The binder covers a largely helical surface of a DinB family protein from Verrucomicrobiota, along with the loops that border it. The surface mixes hydrophobic side chains with histidines and other polar groups.

Target sequence: MIAHSVRDNLAAIEQGLDLLTDISPAHYVQRAPLCFNSTAGGHLRHVIEHYLSFLQGLQTGEVDYEARSRDPLIESDPDYAAGQLEIIKRRLAAFAEANADRPLRVRVETAPSGAVAPWSASTALRELEFLLSHTVHHYALVAVVCRLAGQAVPPDFGMAPSTLRYLKTQTAACAR

Starting binder, a 72-residue miniprotein: GISPEEFKEDLEKLLKKAKSASGEEAEKIFQEIFQLHEDAGENEEESSIWSYYMQEFMASNEAFISQILSSQ

Co-folded model of the target and the binder:
């Protein structure tokens, strides 16, 4: 159901907005050697640019995640990044369910060799499921990077509601 | 691929080992922990499990985390 997938993605975007409001600019760009020398800013840029590529590709029928803009301000400025997430939030909230089965062509970078991947068939629903999974993957690293920098992060940051219910079920079973 | 339950067990074993380790050994175990996250890929359940247990570990083991940071 595309409406469910839109709501889950919007919830993830809201978590990102809350983080960007609270994070210090110094912590946003602090490198974490133990986490492949990445920054919270770098992870947020990956998330934001994937959503922007998806929304742009909805207009053309072609989503090219490989050709994303790589805007350095998204990586370096948490207020600028928050502005981009607000734009994404508004555009995704306006997404019509009638577009759920609209066919898309999608391209991602596939190989360490640098070879450009062929186009794959997909749908808006399938891409929203990918975007949620991609976002949760990066948010997991953001939480660690932030804690290594001394930045407070909510303990449930980046977790999908269904995953939180799963983990709570596992914890309750162990507590018996 | 492995199940979410197996993923959780592997992560818990590595975190337990890291808690008992120091110096270079702890850093190597930490690298294995991050590799486990990379192995999850875009599996949202496994990524969320990794995040949940990593955040709990870091909150409960500040001395260990401080030791790792001082080695960088």
């Amino acid at each position: 159901m595309i409406a469910h997938s839109v709501r889950d993605n919007l919830a993830a975007i809201e978590q990102g907005l809350d983080l960007l409001t609270d994070i210090s600019p110094a912590h946003y760009v602090q490198r974490a050697p133990l986490c492949f020398n990445s920054t919270a800013g770098g992870h947020l840029r990956h998330v934001i640019e994937h959503y922007l590529s998806f929304l742009q590709g909805l207009q053309t029928g072609e989503v090219d995640y490989e050709a994303r803009s790589r805007d350095p301000l998204i990586e370096s400025d948490p207020d600028y990044a928050a502005g981009q997430l607000e734009i994404i939030k508004r555009r995704l909230a306006a997404f019509a369910e009638a577009n759920a089965d609209r066919p898309l062509r999608v391209r991602v970078e596939t190989a360490p060799s640098g070879a450009v991947a062929p186009w794959s068939a997909s749908t808006a629903l399938r891409e929203l499921e990918f975007l949620l999974s991609h976002t949760v993957h990066h948010y997991a690293l953001v939480a660690v990077v932030c804690r290594l920098a001394g930045q407070a992060v909510p303990p449930d940051f980046g977790m999908a509601p269904s995953t939180l219910r799963y983990l709570k079920t596992q914890t309750a079973a162990c507590a018996r | 691929g492995i199940s979410p339950e197996e993923f959780k067990e592997d992560l818990e074993k590595l975190l337990k080992k890291a808690k008992s380790a120091s110096g270079e050994e702890a850093e190597k175990i930490f690298q294995e922990i991050f590799q486990l996250h990379e192995d999850a890929g875009e599996n949202e359940e496994e990524s969320s499990i990794w995040s949940y247990y990593m955040q709990e570990f870091m909150a409960s083991n500040e001395a260990f985390i401080s030791q790792i940071l001082s080695s960088q």

All structures and outcomes here are computed predictions, not measurements. Each mutant is built on and compared with the reference, the best design so far.

## Mutant 1: p.Gln55Glu

Q: Is p.Gln55Glu likely to hurt the interaction with the target?

A: Yes, it is predicted to. Gln55, in the binder's third helix, packs against target Ala143, Arg147 and Pro155, and hydrogen-bonds to Arg147 and the Pro155 backbone. Glutamate forms a salt bridge with Arg147 but loses the Ala143 contact and the backbone bond, which it has no donor to make. The charge pair apparently does not compensate. Gln55 stays.

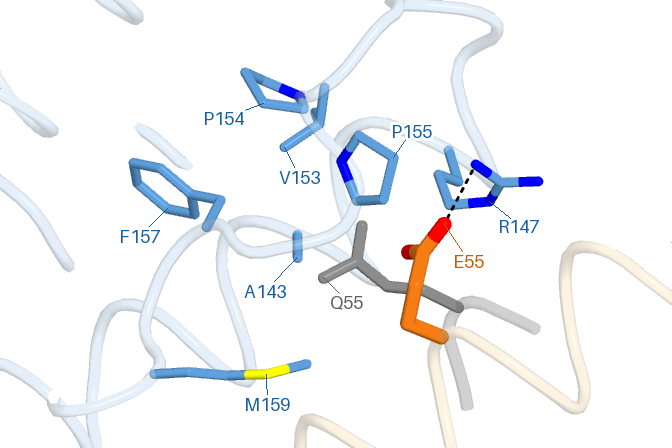
Binder p.Gln55Glu near target Ala143, Arg147 and Pro155, with the old side chain gray, the new one orange and target residues blue. Dashes in these pictures mark polar contacts in a single prediction; the text counts only contacts that most of the models share.

## Mutant 2: p.Glu42Tyr

Q: p.Glu42Tyr would impair recognition of the target. True?

A: Not true; predicted recognition improves. Binder Glu42 sits in a loop against target Phe130, Ser133 and His134. Tyrosine keeps those neighbors and reaches target His137, though a backbone hydrogen bond to Ser133 disappears. Its flat ring plausibly suits this aromatic patch. This mutant becomes the reference.

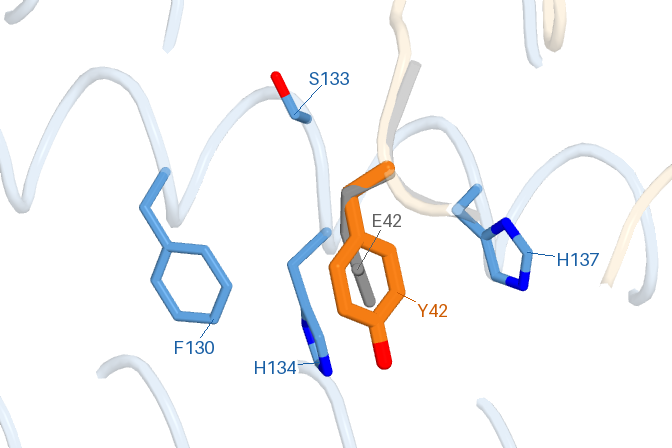
Binder p.Glu42Tyr beside target Phe130, Ser133, His134 and His137.

## Mutant 3: p.Tyr42Leu

Q: Does p.Tyr42Leu improve, impair or maintain binding?

A: It greatly impairs predicted binding. Leucine holds none of tyrosine's contacts steadily, and neighboring binder Gly41 loses its backbone hydrogen bond to target His137. Since even glutamate touches this patch, reach and shape seem to matter more than hydrophobicity. Tyr42 stays.

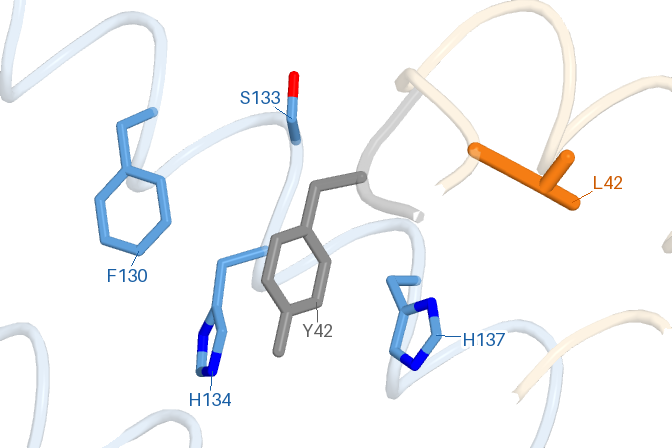
Binder p.Tyr42Leu with target Phe130, Ser133, His134 and His137.

## Mutant 4: p.Ser48Thr and p.Ile68Leu

Q: With p.Ser48Thr and p.Ile68Leu, does the binder become less sticky?

A: No, it is predicted to become stickier. In the binder's third helix, Thr48 keeps serine's hydrogen bond to the target Ala160 backbone and its contact with Thr163, while adding Met159. In the fourth helix, Leu68 touches target Leu34, as isoleucine does. Threonine's extra methyl may help, but the two effects cannot be separated. Both mutations carry forward.

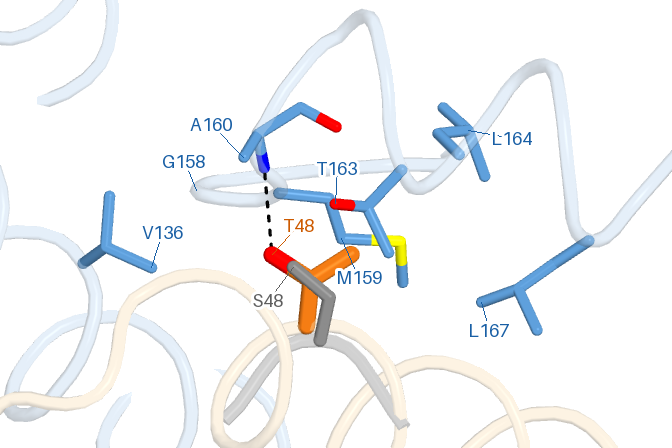
Binder p.Ser48Thr near target Met159, Ala160 and Thr163.

## Mutant 5: p.Lys8Arg and p.Asp10Glu

Q: Following p.Lys8Arg and p.Asp10Glu, how does the binder compare with the reference?

A: It is predicted to bind better. Both mutations preserve charge in the binder's first helix, and neither position has a lasting contact with the target, before or after. The contacts do not explain the gain. Both join the reference.

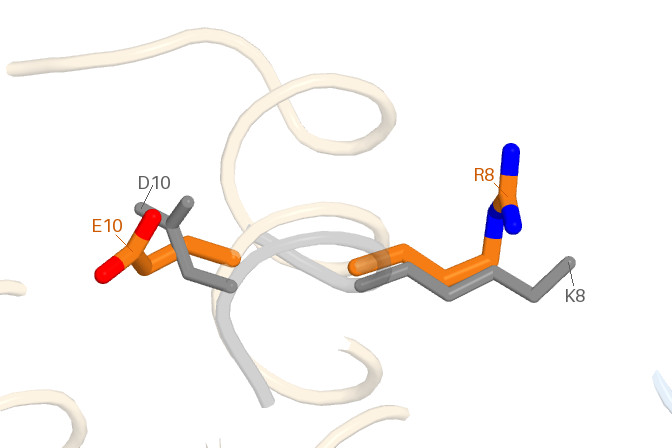
Binder p.Lys8Arg and p.Asp10Glu, with no target residue close enough to draw.

## Mutant 6: p.Glu27Val and p.Phe34Trp

Q: Are p.Glu27Val and p.Phe34Trp likely to hurt the interaction?

A: Yes, the predicted loss is large. Both lie in the binder's second helix, where position 27 only grazes target Leu34 as either residue. Binder Phe34 nestles among target Leu34, Cys35, Phe36, Leu141 and Val144; tryptophan keeps all but Leu34. Binder Glu38 also loses its hydrogen bond to target His137. This pair alone cannot show which mutation is responsible, and neither is kept.

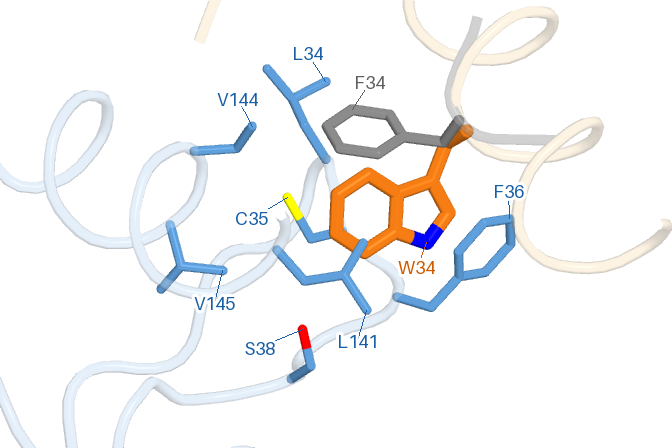
Binder p.Phe34Trp among target Leu34, Cys35, Phe36, Leu141 and Val144.

## Mutant 7: p.Thr48Ile and p.Gln72Trp

Q: p.Thr48Ile with p.Gln72Trp would impair recognition. True?

A: True, predicted recognition falls sharply. Binder Ile48 still touches target Thr163 and gains Leu167, but gives up Met159 and, having no hydroxyl, the bond to Ala160. At the binder's tail, Trp72 adds target Leu148 to glutamine's contact with Leu34. The missing hydrogen bond is a plausible cause, though the tryptophan may contribute. Both are discarded.

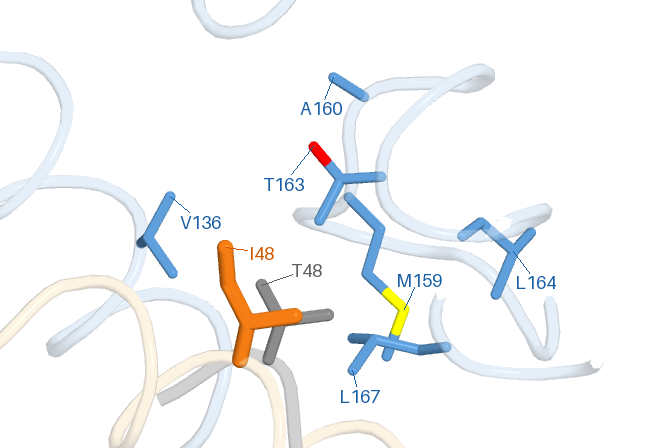
Binder p.Thr48Ile near target Met159, Ala160, Thr163 and Leu167.

## Mutant 8: p.Tyr42Arg and p.Glu44Lys

Q: Do p.Tyr42Arg and p.Glu44Lys improve, impair or maintain binding?

A: They strongly impair predicted binding. Binder Arg42 touches target Phe130 and forms a backbone hydrogen bond to Ser133, but loses tyrosine's packing on Ser133, His134 and His137. Binder Lys44 keeps glutamate's contacts with target Leu132, Ser133, Val136 and Ala160. Losing the ring may matter, as may the added positive charge. The reference stands.

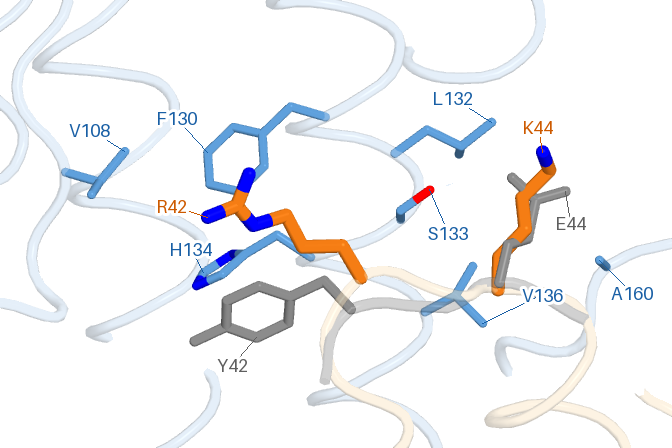
Binder p.Tyr42Arg and p.Glu44Lys near target Phe130, Ser133, His134 and Val136.

## Mutant 9: p.Phe34Ile and p.Gln55Trp

Q: Do p.Phe34Ile and p.Gln55Trp make the binder less sticky?

A: Yes, far less sticky in the prediction, and it docks differently. Binder Ile34 touches only target Pro33 and Leu34. Binder Trp55 leaves target Arg147 and Pro155 for Leu141 and Val144, which Phe34 covers in the reference. Shrinking one side chain while enlarging another may undo the original fit. Neither is kept.

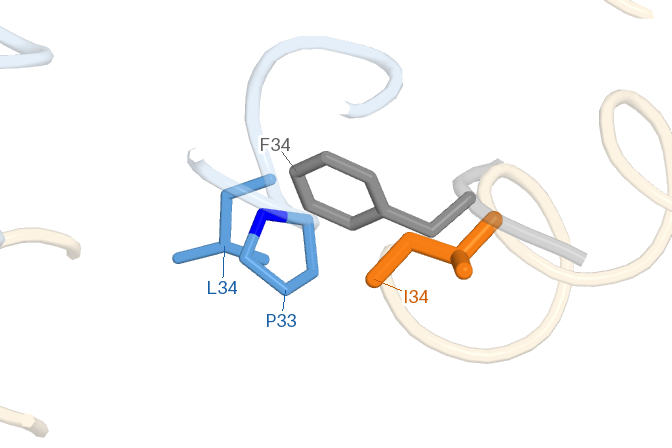
Binder p.Phe34Ile near target Pro33 and Leu34, with the old binder laid onto the new pose.

## Mutant 10: p.Phe34Trp

Q: How does p.Phe34Trp alone compare with the reference?

A: It is predicted to bind comparably. The larger ring trades target Leu34 for Val145 and keeps Cys35, Phe36, Leu141 and Val144, so this hydrophobic site appears to accept either aromatic residue. That points to p.Glu27Val, alone or in combination, as the trouble in mutant 6. With no clear gain, binder Phe34 stays.

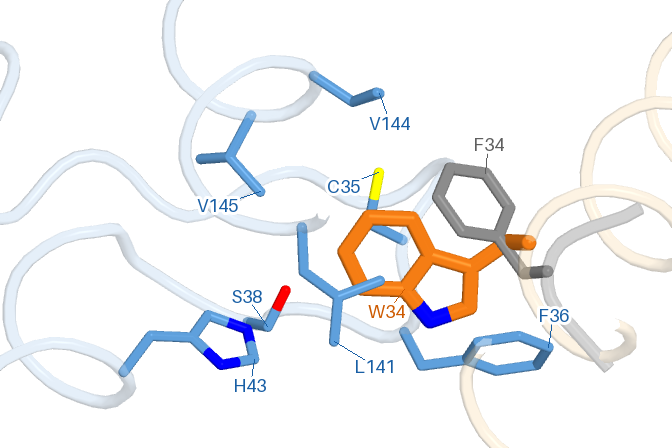
Binder p.Phe34Trp among target Cys35, Phe36, Leu141, Val144 and Val145.

## Mutant 11: p.Glu27Asn and p.Ile49Val

Q: Are p.Glu27Asn and p.Ile49Val likely to hurt the interaction?

A: Yes, they are predicted to hurt it badly. The binder shifts, and its Asn27 rests against target Leu34, which glutamate only brushes. In the third helix, the shorter Val49 meets target Tyr166 in place of isoleucine's partner, Leu167. Either mutation could drive the shift, and both are dropped.

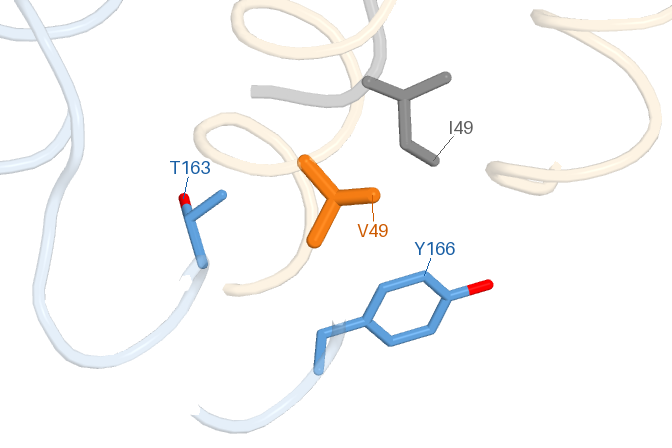
Binder p.Ile49Val near target Thr163 and Tyr166, with the old binder laid onto the new pose.

## Mutant 12: p.Glu45Asp and p.Ala59Pro

Q: p.Glu45Asp with p.Ala59Pro would impair recognition. True?

A: True, and by a wide predicted margin. Binder Asp45, one carbon shorter than glutamate, loses contact with target Thr163. Binder Pro59 loses alanine's faint touch on target Arg147. Proline also disrupts helical hydrogen bonding and may distort the third helix, though its share of the loss is unknown. The reference is unchanged.

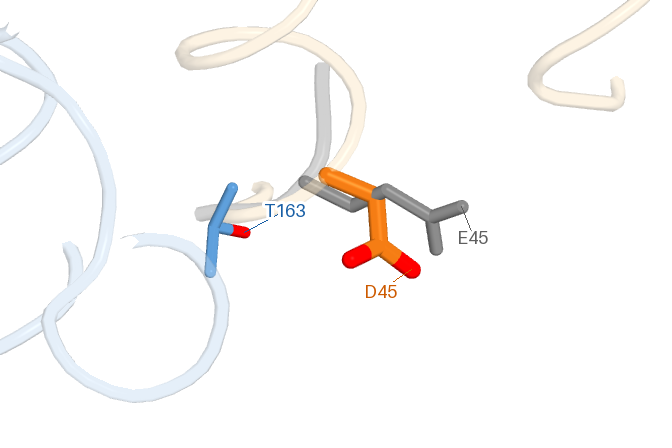
Binder p.Glu45Asp beside target Thr163.

## Mutant 13: p.Glu27Arg and p.Met58Ser

Q: Do p.Glu27Arg and p.Met58Ser improve, impair or maintain binding?

A: They severely impair predicted binding. Binder Arg27 leans more fully on target Leu34 than glutamate does. Met58, in the binder's third helix, spans target Val144, Arg147 and Leu148, whereas the small, polar serine holds none of them. That lost packing is a likely factor, although the charge reversal could also count. Neither carries forward.

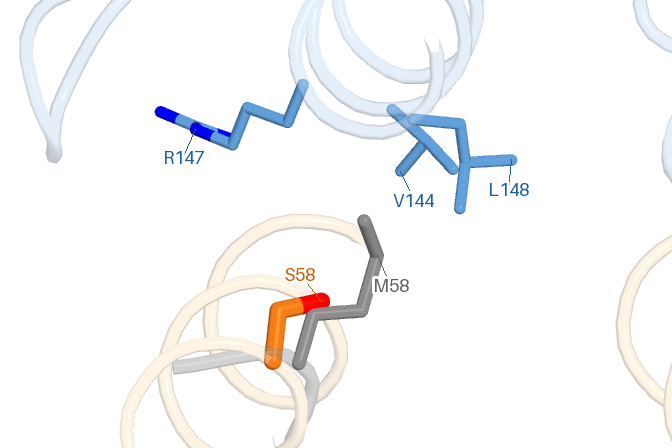
Binder p.Met58Ser near target Val144, Arg147 and Leu148.

## Mutant 14: p.Trp50Val and p.Met58Tyr

Q: With p.Trp50Val and p.Met58Tyr, does the binder become less sticky?

A: Yes, it is predicted to be much less sticky. Binder Tyr58 keeps methionine's three target partners, but Val50, in the same helix, loses tryptophan's hold on target Ala140, Leu141 and Val144. Binder His37 and Glu38 also lose hydrogen bonds to target His137. A gap left by the large ring is a reasonable suspect, without clearing the tyrosine. Both are set aside.

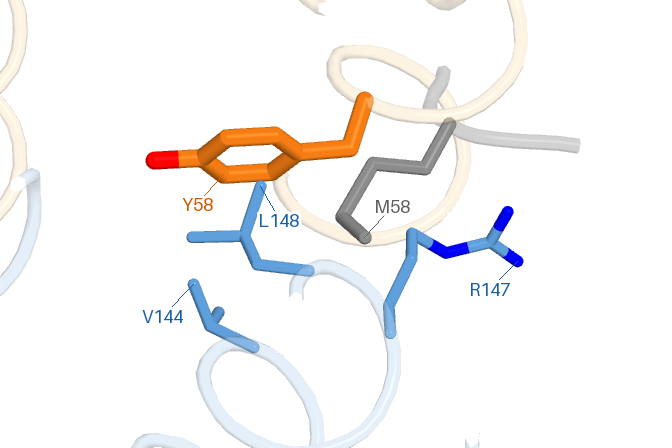
Binder p.Met58Tyr against target Val144, Arg147 and Leu148.

## Mutant 15: p.Gln55Leu

Q: Following p.Gln55Leu, how does the binder compare with the reference?

A: It is predicted to bind far worse. In this reference, binder Gln55 packs against target Arg147 and Pro155. Leucine keeps Arg147 but swaps Pro155 for Ala143. Together with the glutamate result, this suggests the site prefers a long, polar, uncharged side chain. Gln55 stays.

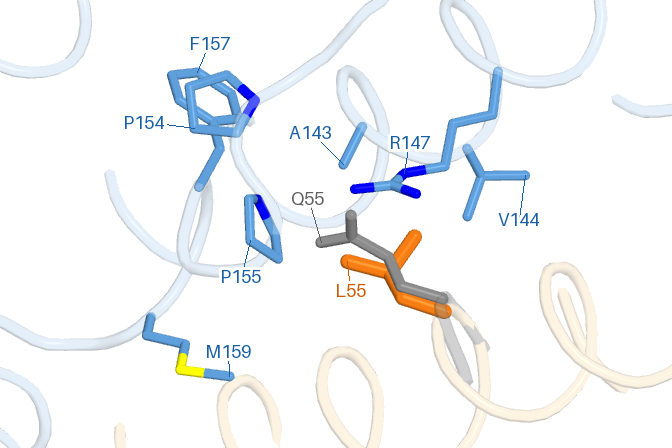
Binder p.Gln55Leu near target Ala143, Arg147 and Pro155.

## What this target wants

The best design is mutant 5, carrying p.Lys8Arg, p.Asp10Glu, p.Glu42Tyr, p.Ser48Thr and p.Ile68Leu. Its interface is modelled with confidence, and its predicted binding is far better than the starting binder's.

Final sequence: GISPEEFREELEKLLKKAKSASGEEAEKIFQEIFQLHEDAGYNEEESTIWSYYMQEFMASNEAFISQLLSSQ

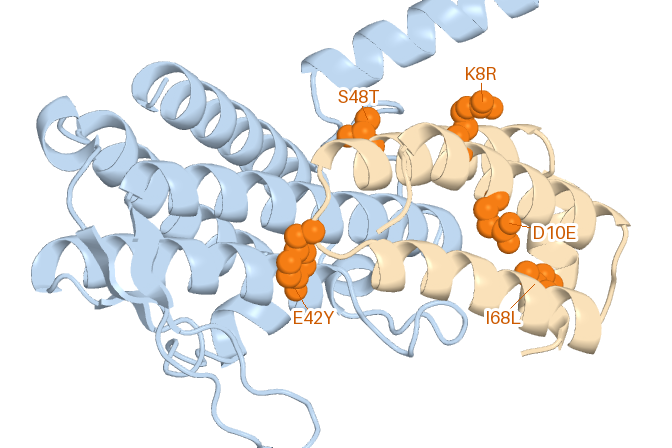
The final complex, with the target pale blue, the binder pale orange and side chains that differ from the start as orange spheres.

The predictions favor large hydrophobic side chains over target Leu141, Val144 and Leu148, supplied by binder Phe34 (or tryptophan), Trp50 and Met58. They favor tyrosine at binder position 42, against target Phe130, His134 and His137, and glutamine at 55, beside target Arg147 and Pro155. At binder position 48, a small hydroxyl-bearing residue appears to suit the target Ala160 backbone, while binder Ile49 and Tyr52 cover target Leu167. Binder His37, Glu38 and Gly41 supply hydrogen bonds to target His137.

The clearest things to avoid, by these predictions, are leucine at binder position 42 and leucine or glutamate at 55. Evidence from paired mutations is less certain, but argues against shrinking binder residues 34, 45, 49, 50 or 58, removing the hydroxyl at 48, replacing Glu27, or putting proline in the third helix.